# A helical minibinder against a core-binding domain

The binder covered a mostly helical face of a core-binding (CB) domain-containing protein from Pseudomonadota. Leucines and other nonpolar side chains lay exposed on that face, among threonine, asparagine, glutamine and several charged residues. The binder, 87 residues long, met it with its first and third helices.

Target sequence: MTKQRLLDQVRDRIRTLHYSIRTEQAYVGWIKRFILYNNKKHPKDMGKLEIEAFLTHLAVKRNVSAGTQNQALNSILFLYRQVLNKGGRGVRSP

Starting binder: MDLKELLLELFRSLASFFESSLTPKEKKQVDRLLQSFEAEASSTGPESDSDILRIYAKFNRKLIKIIRRARERERERERERERERER

Computed backbone of the complex, before any changes:
């Protein structure tokens, strides 16, 4: 699945849940940055280590506030819980 | 990976990354924050994602404040080194 098709699925899910356009823009923006930070690897092939690395990078290199980092975290959690769990196969326990 | 474990590991990762920039007092403060986060997280039930996110936000706000102070000290040291090179 390409990055662009995934982002369209995110937008569609956000709209289905009746979230605001401001929330849609923020979530899509954070998810795009997360994917780009990890060399365009598809999120289904990423996990805890990639999420930790990205959020740590925001605090370390971008000096973002705690609130901004939490917005990024919530956007990434939305991706895995609402889009990938519903639009793709679930992640199995080891 | 459950959300509680992800957030605990994220907190530990941030604290570890900045450890060398912290004073001994700040290191103790961060250790206490982690211990408190672990304790409050352990008291949440299995259906408590909103609770664990709220708890994480509380402790992460405190951690990020400590990290920002350490970064400001590093910036001031860098400015001082630049002034010394210009003499």
């Amino acid at each position: 699945m390409t990055k662009q098709r995934l982002l369209d699925q995110v937008r569609d899910r956000i709209r289905t849940l009746h979230y605001s356009i401001r929330t849609e823009q923020a979530y899509v923006g954070w998810i795009k940055r997360f994917i780009l930070y990890n060399n365009k690897k598809h999120p289904k092939d990423m996990g805890k280590l990639e999420i930790e690395a990205f959020l740590t990078h925001l605090a370390v290199k971008r000096n973002v506030s705690a609130g901004t980092q939490n917005q990024a975290l919530n956007s990434i959690l939305f991706l895995y819980r609402q889009v990938l769990n519903k639009g793709g196969r679930g992640v199995r326990s080891p | 990976m459950d959300l509680k474990e992800l957030l605990l590991e994220l907190f530990r990762s941030l604290a570890s990354f900045f450890e060398s920039s912290l004073t001994p007092k700040e290191k103790k403060q961060v250790d206490r924050l982690l211990q408190s986060f672990e304790a409050e997280a352990s008291s949440t039930g299995p259906e408590s994602d909103s609770d664990i996110l709220r708890i994480y936000a509380k402790f992460n706000r405190k951690l990020i404040k400590i990290i920002r102070r350490a970064r400001e000290r590093e910036r001031e040291r860098e400015r001082e080194r630049e002034r010394e090179r210009e003499r």

All structures and binding effects described here were computed, and none was measured in a laboratory. Each variant was made from the baseline, the best design up to that point, and compared with it.

## Helix 3 and the target's polar side chains

The first variant changed D to N at binder position 49, and predicted affinity was lower. D49 had formed a salt bridge with target R81, whereas the variant could not be placed on the target with confidence. Asparagine has nearly the same shape but no charge, which suggests that the charge pairing mattered.

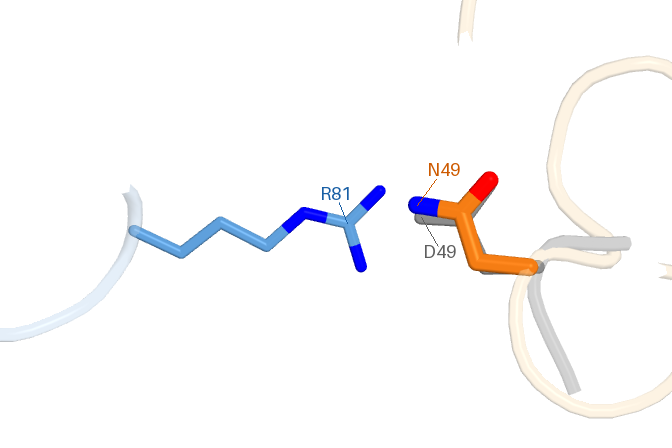
D to N at position 49, laid onto the earlier pose beside R81, with the old side chain gray, the new one orange and target residues blue. Dashes in these pictures mark polar contacts in a single prediction; only those that persist from model to model count as bonds in the text.

N to H at position 60, together with I to V at position 64, also lowered predicted affinity. Binder N60 had hydrogen-bonded to target Q69, and I64 had rested against target A66. No reliable pose emerged. Histidine may have misplaced the hydrogen bond, or valine may have been too short; the pair did not separate these possibilities.

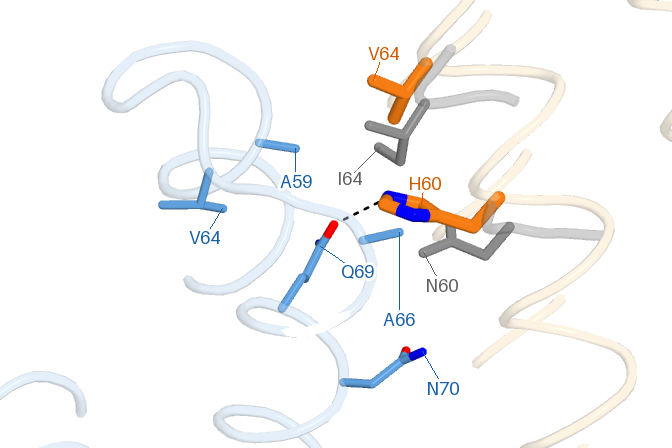
N to H at position 60 and I to V at position 64, with target A59, V64, A66, Q69 and N70.

## Helix 1 and the target's leucines

With L to Q at position 10 and Y to M at position 56, predicted affinity was lower. Binder L10 had lain against target E52 and L55, and Y56 against target L73. The variant's position was uncertain. One edit made a nonpolar contact polar and the other removed an aromatic ring, so either could have been responsible.

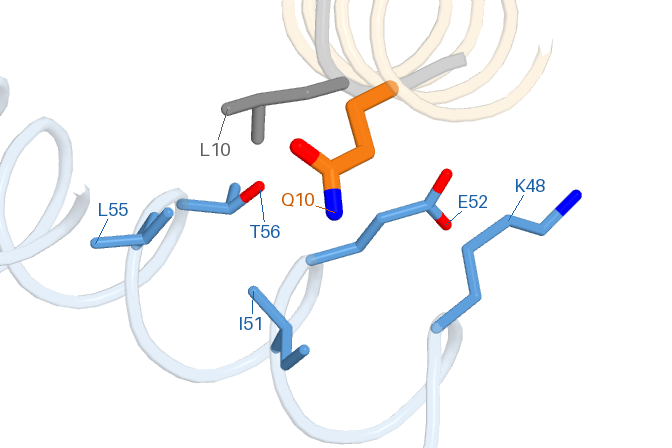
L to Q at position 10, laid onto the earlier pose, with target K48, I51, E52, L55 and T56.

L to D at position 3 and L to Y at position 7 gave lower predicted affinity, again without a dependable pose. These binder leucines had covered target L77 and L73, respectively. A charge beside L77 would be costly to bury, and tyrosine may have crowded L73, but neither edit was tested alone.

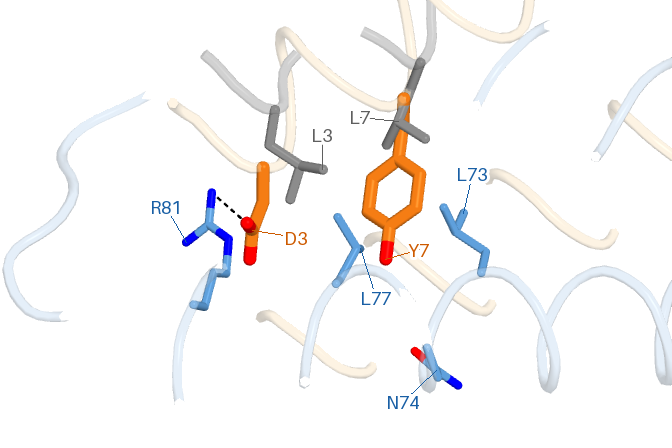
L to D at position 3 and L to Y at position 7, with target L73, N74, L77 and R81.

Predicted affinity was also lower for L to D at position 10, made on its own. The complex could no longer be modelled confidently. Aspartate would cover target L55 poorly and bring a negative charge close to target E52. As with the glutamine variant, the result was consistent with a need for a nonpolar side chain here.

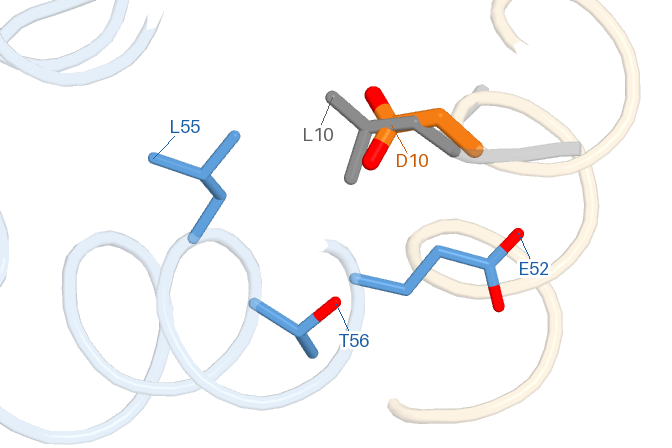
L to D at position 10, laid onto the earlier pose, with target E52, L55 and T56.

## Helix 1 from K48 to V60 and across to L77

E to S at position 9, paired with P to E at position 46, gave much higher predicted affinity. Binder E9 had sat near the like charge of target E52, and S9 hydrogen-bonded to that residue instead. Position 46, in a binder loop, had no stable target contact before or after. Trading repulsion for a hydrogen bond was the likelier explanation, although an indirect effect of the loop edit remained possible. Both edits entered the baseline.

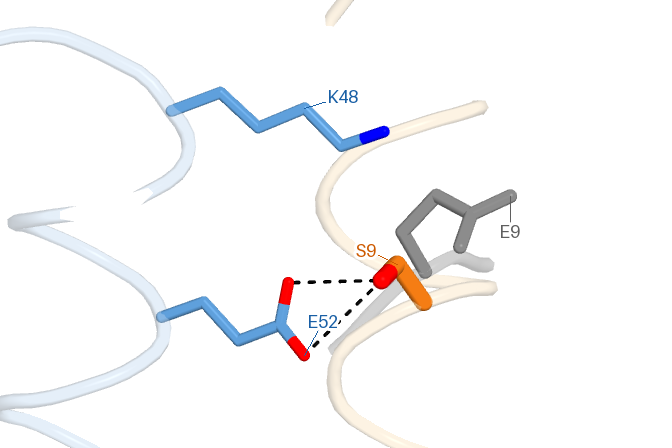
E to S at position 9, with target K48 and E52.

Changing F to W at position 18 lowered predicted affinity. Binder F18 had leaned on target V60, which the larger tryptophan only grazed. Binder S13 also switched its hydrogen bond from target T56 to E52. The bulkier ring seemingly fitted poorly and shifted nearby contacts.

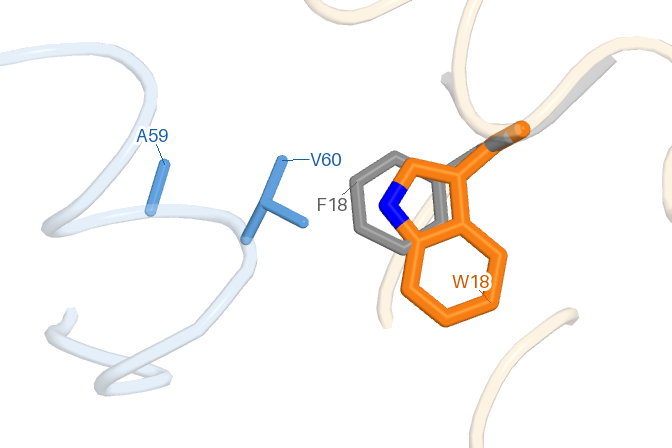
F to W at position 18, with target A59 and V60.

For L to V at position 6, predicted affinity was lower. Binder L6 had reached both K48 and I51 on the target, while valine kept only K48. The shorter side chain probably left the nonpolar surface of I51 uncovered.

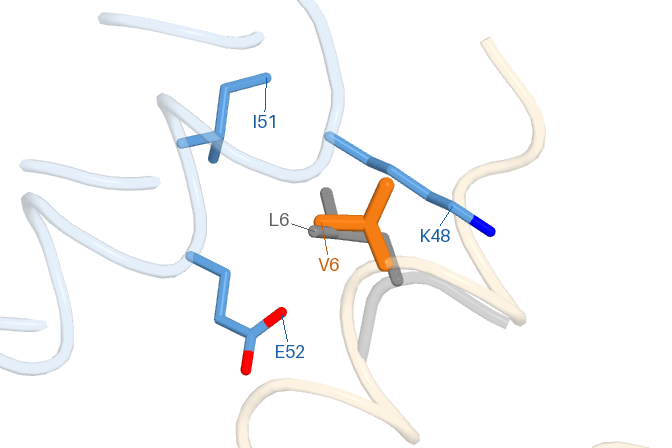
L to V at position 6, with target K48, I51 and E52.

L to G at position 3 made predicted affinity much lower. Removing the side chain that had covered target L77 left no trustworthy pose. Glycine also tends to destabilize helices, so the loss could have reflected both missing contact and a looser start to helix 1.

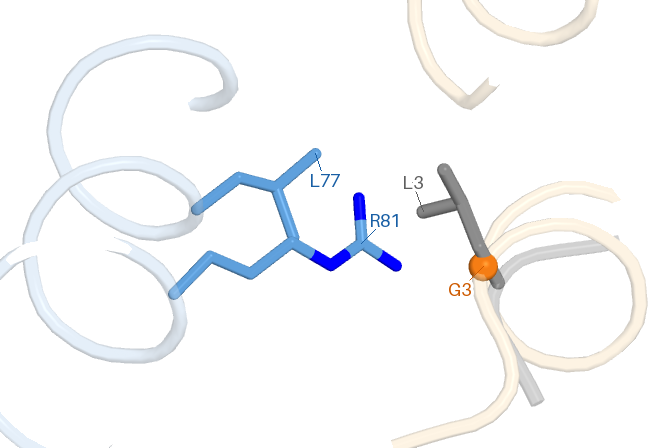
L to G at position 3, with target L77 and R81.

After F to I at position 18, predicted affinity was higher, and this variant became the baseline. Isoleucine kept the contact with target V60. Elsewhere, binder I64 gained contact with target S65, and binder R71 stopped resting against target N63. Taken with the tryptophan result, this suggested that a compact side chain let the helices settle more favorably.

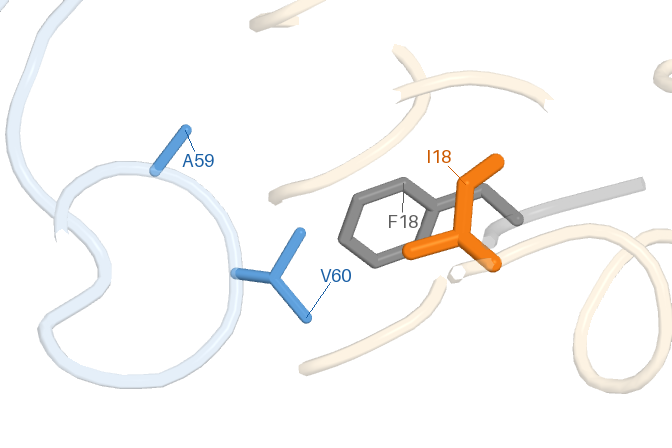
F to I at position 18, with target A59 and V60.

L to I at position 14 raised predicted affinity and was carried forward. Leucine had touched target T56, and isoleucine reached A59 as well. Binder L53 gained contact with target L73, binder R71 returned to N63, and binder M1 moved from target Y80 to K48. Since these isomers differ in branching, the gain probably came from shape and a small adjustment of the pose.

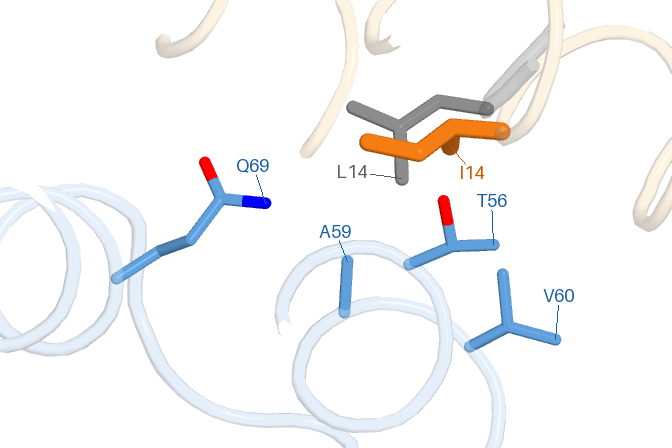
L to I at position 14, with target T56, A59, V60 and Q69.

With L to W at position 3, predicted affinity was essentially unchanged. Tryptophan kept target L77 and extended to I51, I76 and Y80. Binder M1 returned from K48 to Y80, D49 met target L77, and R68 hydrogen-bonded to the backbone of target N63. There was evidently room for a large ring, but the contacts did not explain why it brought no gain. The baseline kept leucine.

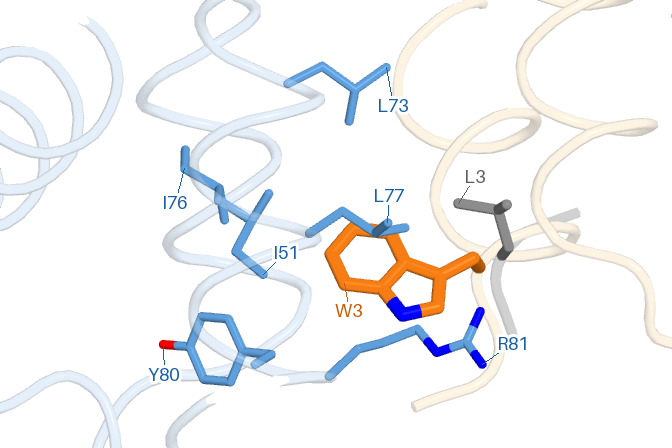
L to W at position 3, with target I51, L73, I76, L77, Y80 and R81.

F to L at position 17 left predicted affinity about the same and was not adopted. Phenylalanine had spanned target T56 and V60, whereas leucine touched only V60. A smaller nonpolar side chain appeared sufficient in this setting.

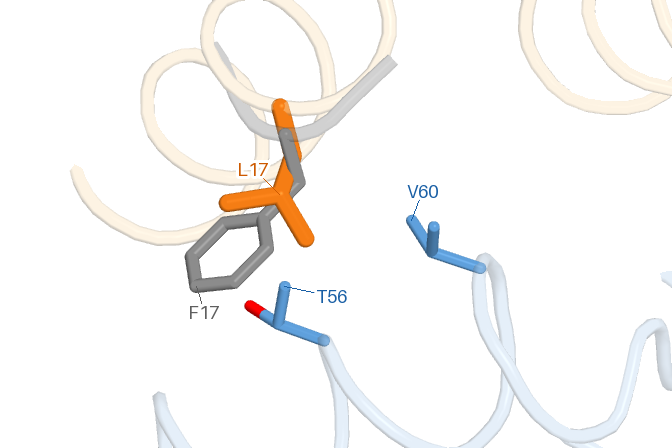
F to L at position 17, with target T56 and V60.

## Helix 3 beside N70 and N74

A to Y at position 57 produced no clear change in predicted affinity, so the baseline stood. Alanine had scarcely reached target N70; tyrosine lay against it and hydrogen-bonded to target N74. Binder L53, however, lost contact with target L73. That loss, or the cost of displacing water from polar groups, may have cancelled the benefit.

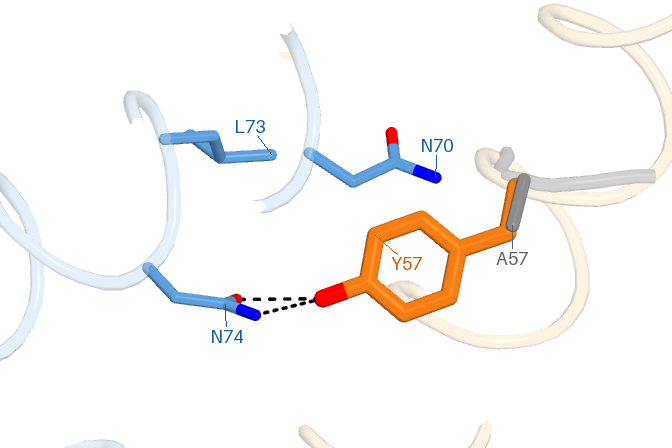
A to Y at position 57, with target N70, L73 and N74.

Predicted affinity was lower with L to F at position 53 and R to L at position 68. Binder L53 had touched target L73 and L77, while phenylalanine kept L73 and exchanged L77 for the polar N70 and N74. Binder R68 had touched target S65, but leucine found no lasting partner. Either the ring's more polar surroundings or the lost arginine contact could have accounted for the decline.

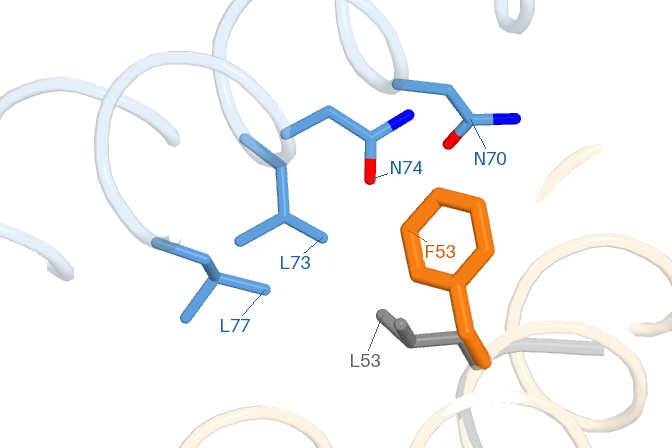
L to F at position 53, with target N70, L73, N74 and L77.

## The edges of the interface

Combining L to Y at position 3 with F to L at position 17 gave much lower predicted affinity. Tyrosine still touched target L77, and L17 now kept target T56 but lost V60. Because the position 17 edit had been neutral alone, suspicion fell on tyrosine or on the combination. Size alone was an unlikely cause, since position 3 had accepted tryptophan, and the contacts did not explain so large a drop.

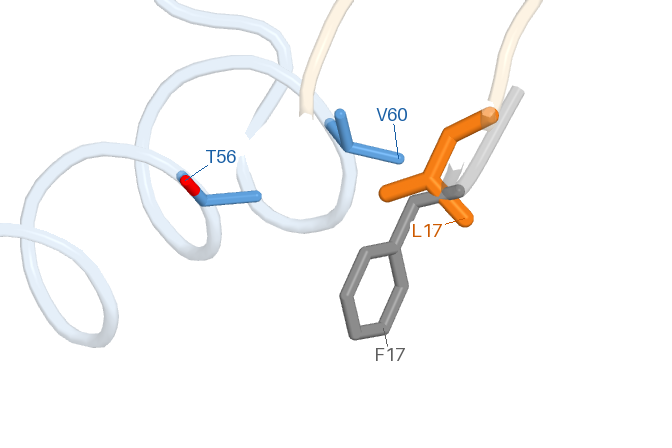
F to L at position 17, with target T56 and V60.

M to P at position 1 lowered predicted affinity. Binder M1, just ahead of helix 1, had lain along target K48, whereas proline made no persistent contact. Methionine's long, flexible side chain probably reached surface that the compact ring could not.

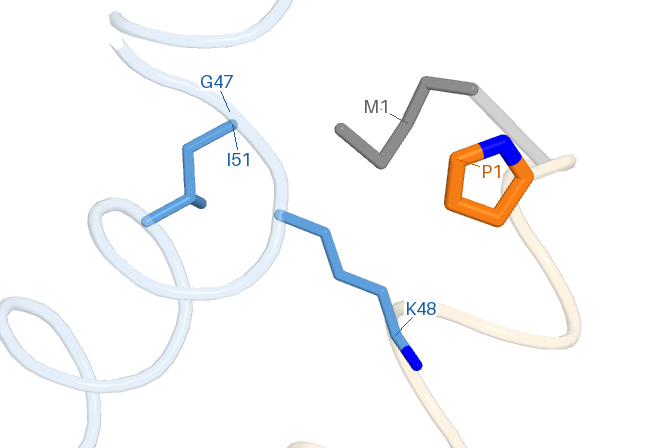
M to P at position 1, with target G47, K48 and I51.

With A to N at position 57 and I to F at position 64, predicted affinity was higher, and both edits were kept. Binder N57, like alanine, only brushed target N70. Binder I64 had touched target A66, while F64 spread across A59, S65, A66 and Q69; binder R61 lost its contact with A66. The ring's broader coverage of mostly small residues was the more plausible source of the gain, though the edits were not separated.

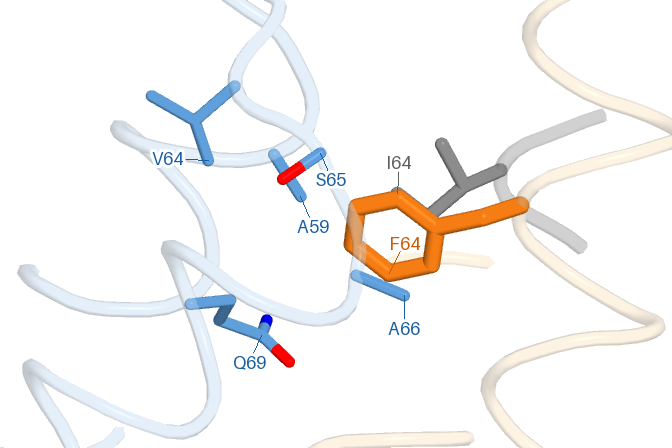
I to F at position 64, with target A59, V64, S65, A66 and Q69.

## The resulting interface

That variant was the best overall, with a confidently modelled interface and much higher predicted affinity than the start. It carried S9, I14, I18, E46, N57 and F64.

Final binder: MDLKELLLSLFRSIASFIESSLTPKEKKQVDRLLQSFEAEASSTGEESDSDILRIYNKFNRKLFKIIRRARERERERERERERERER

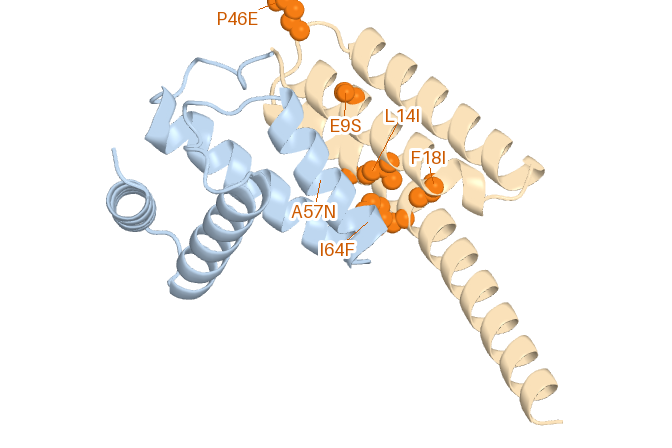
The final complex, with the target pale blue, the binder pale orange and side chains that differ from the start shown as orange spheres.

## What this surface favors

The predictions favored nonpolar side chains along binder helix 1: leucine at positions 3, 6, 7 and 10, covering target L77, I51, L73 and L55, and isoleucine at 14 against target T56 and A59. Position 17 accepted phenylalanine or, as a lone edit, leucine. Position 18 favored isoleucine over aromatic rings, although it was not among the final model's main contacts.

On helix 3, the favored arrangement paired binder D49 with target R81, N60 and Y56 with target Q69, and L53 with target L77. Phenylalanine at 64 covered the patch around target A66. The evidence for positions 7, 9, 53, 56, 60 and 64 came only from paired edits.

Near target E52, the predictions favored a small hydrogen-bonding residue at position 9 and disfavored acidic ones at 9 and 10. They also argued against neutralizing D49, shortening the side chains at 1, 3 or 6, and assuming that a larger ring helps merely because it touches more of the target.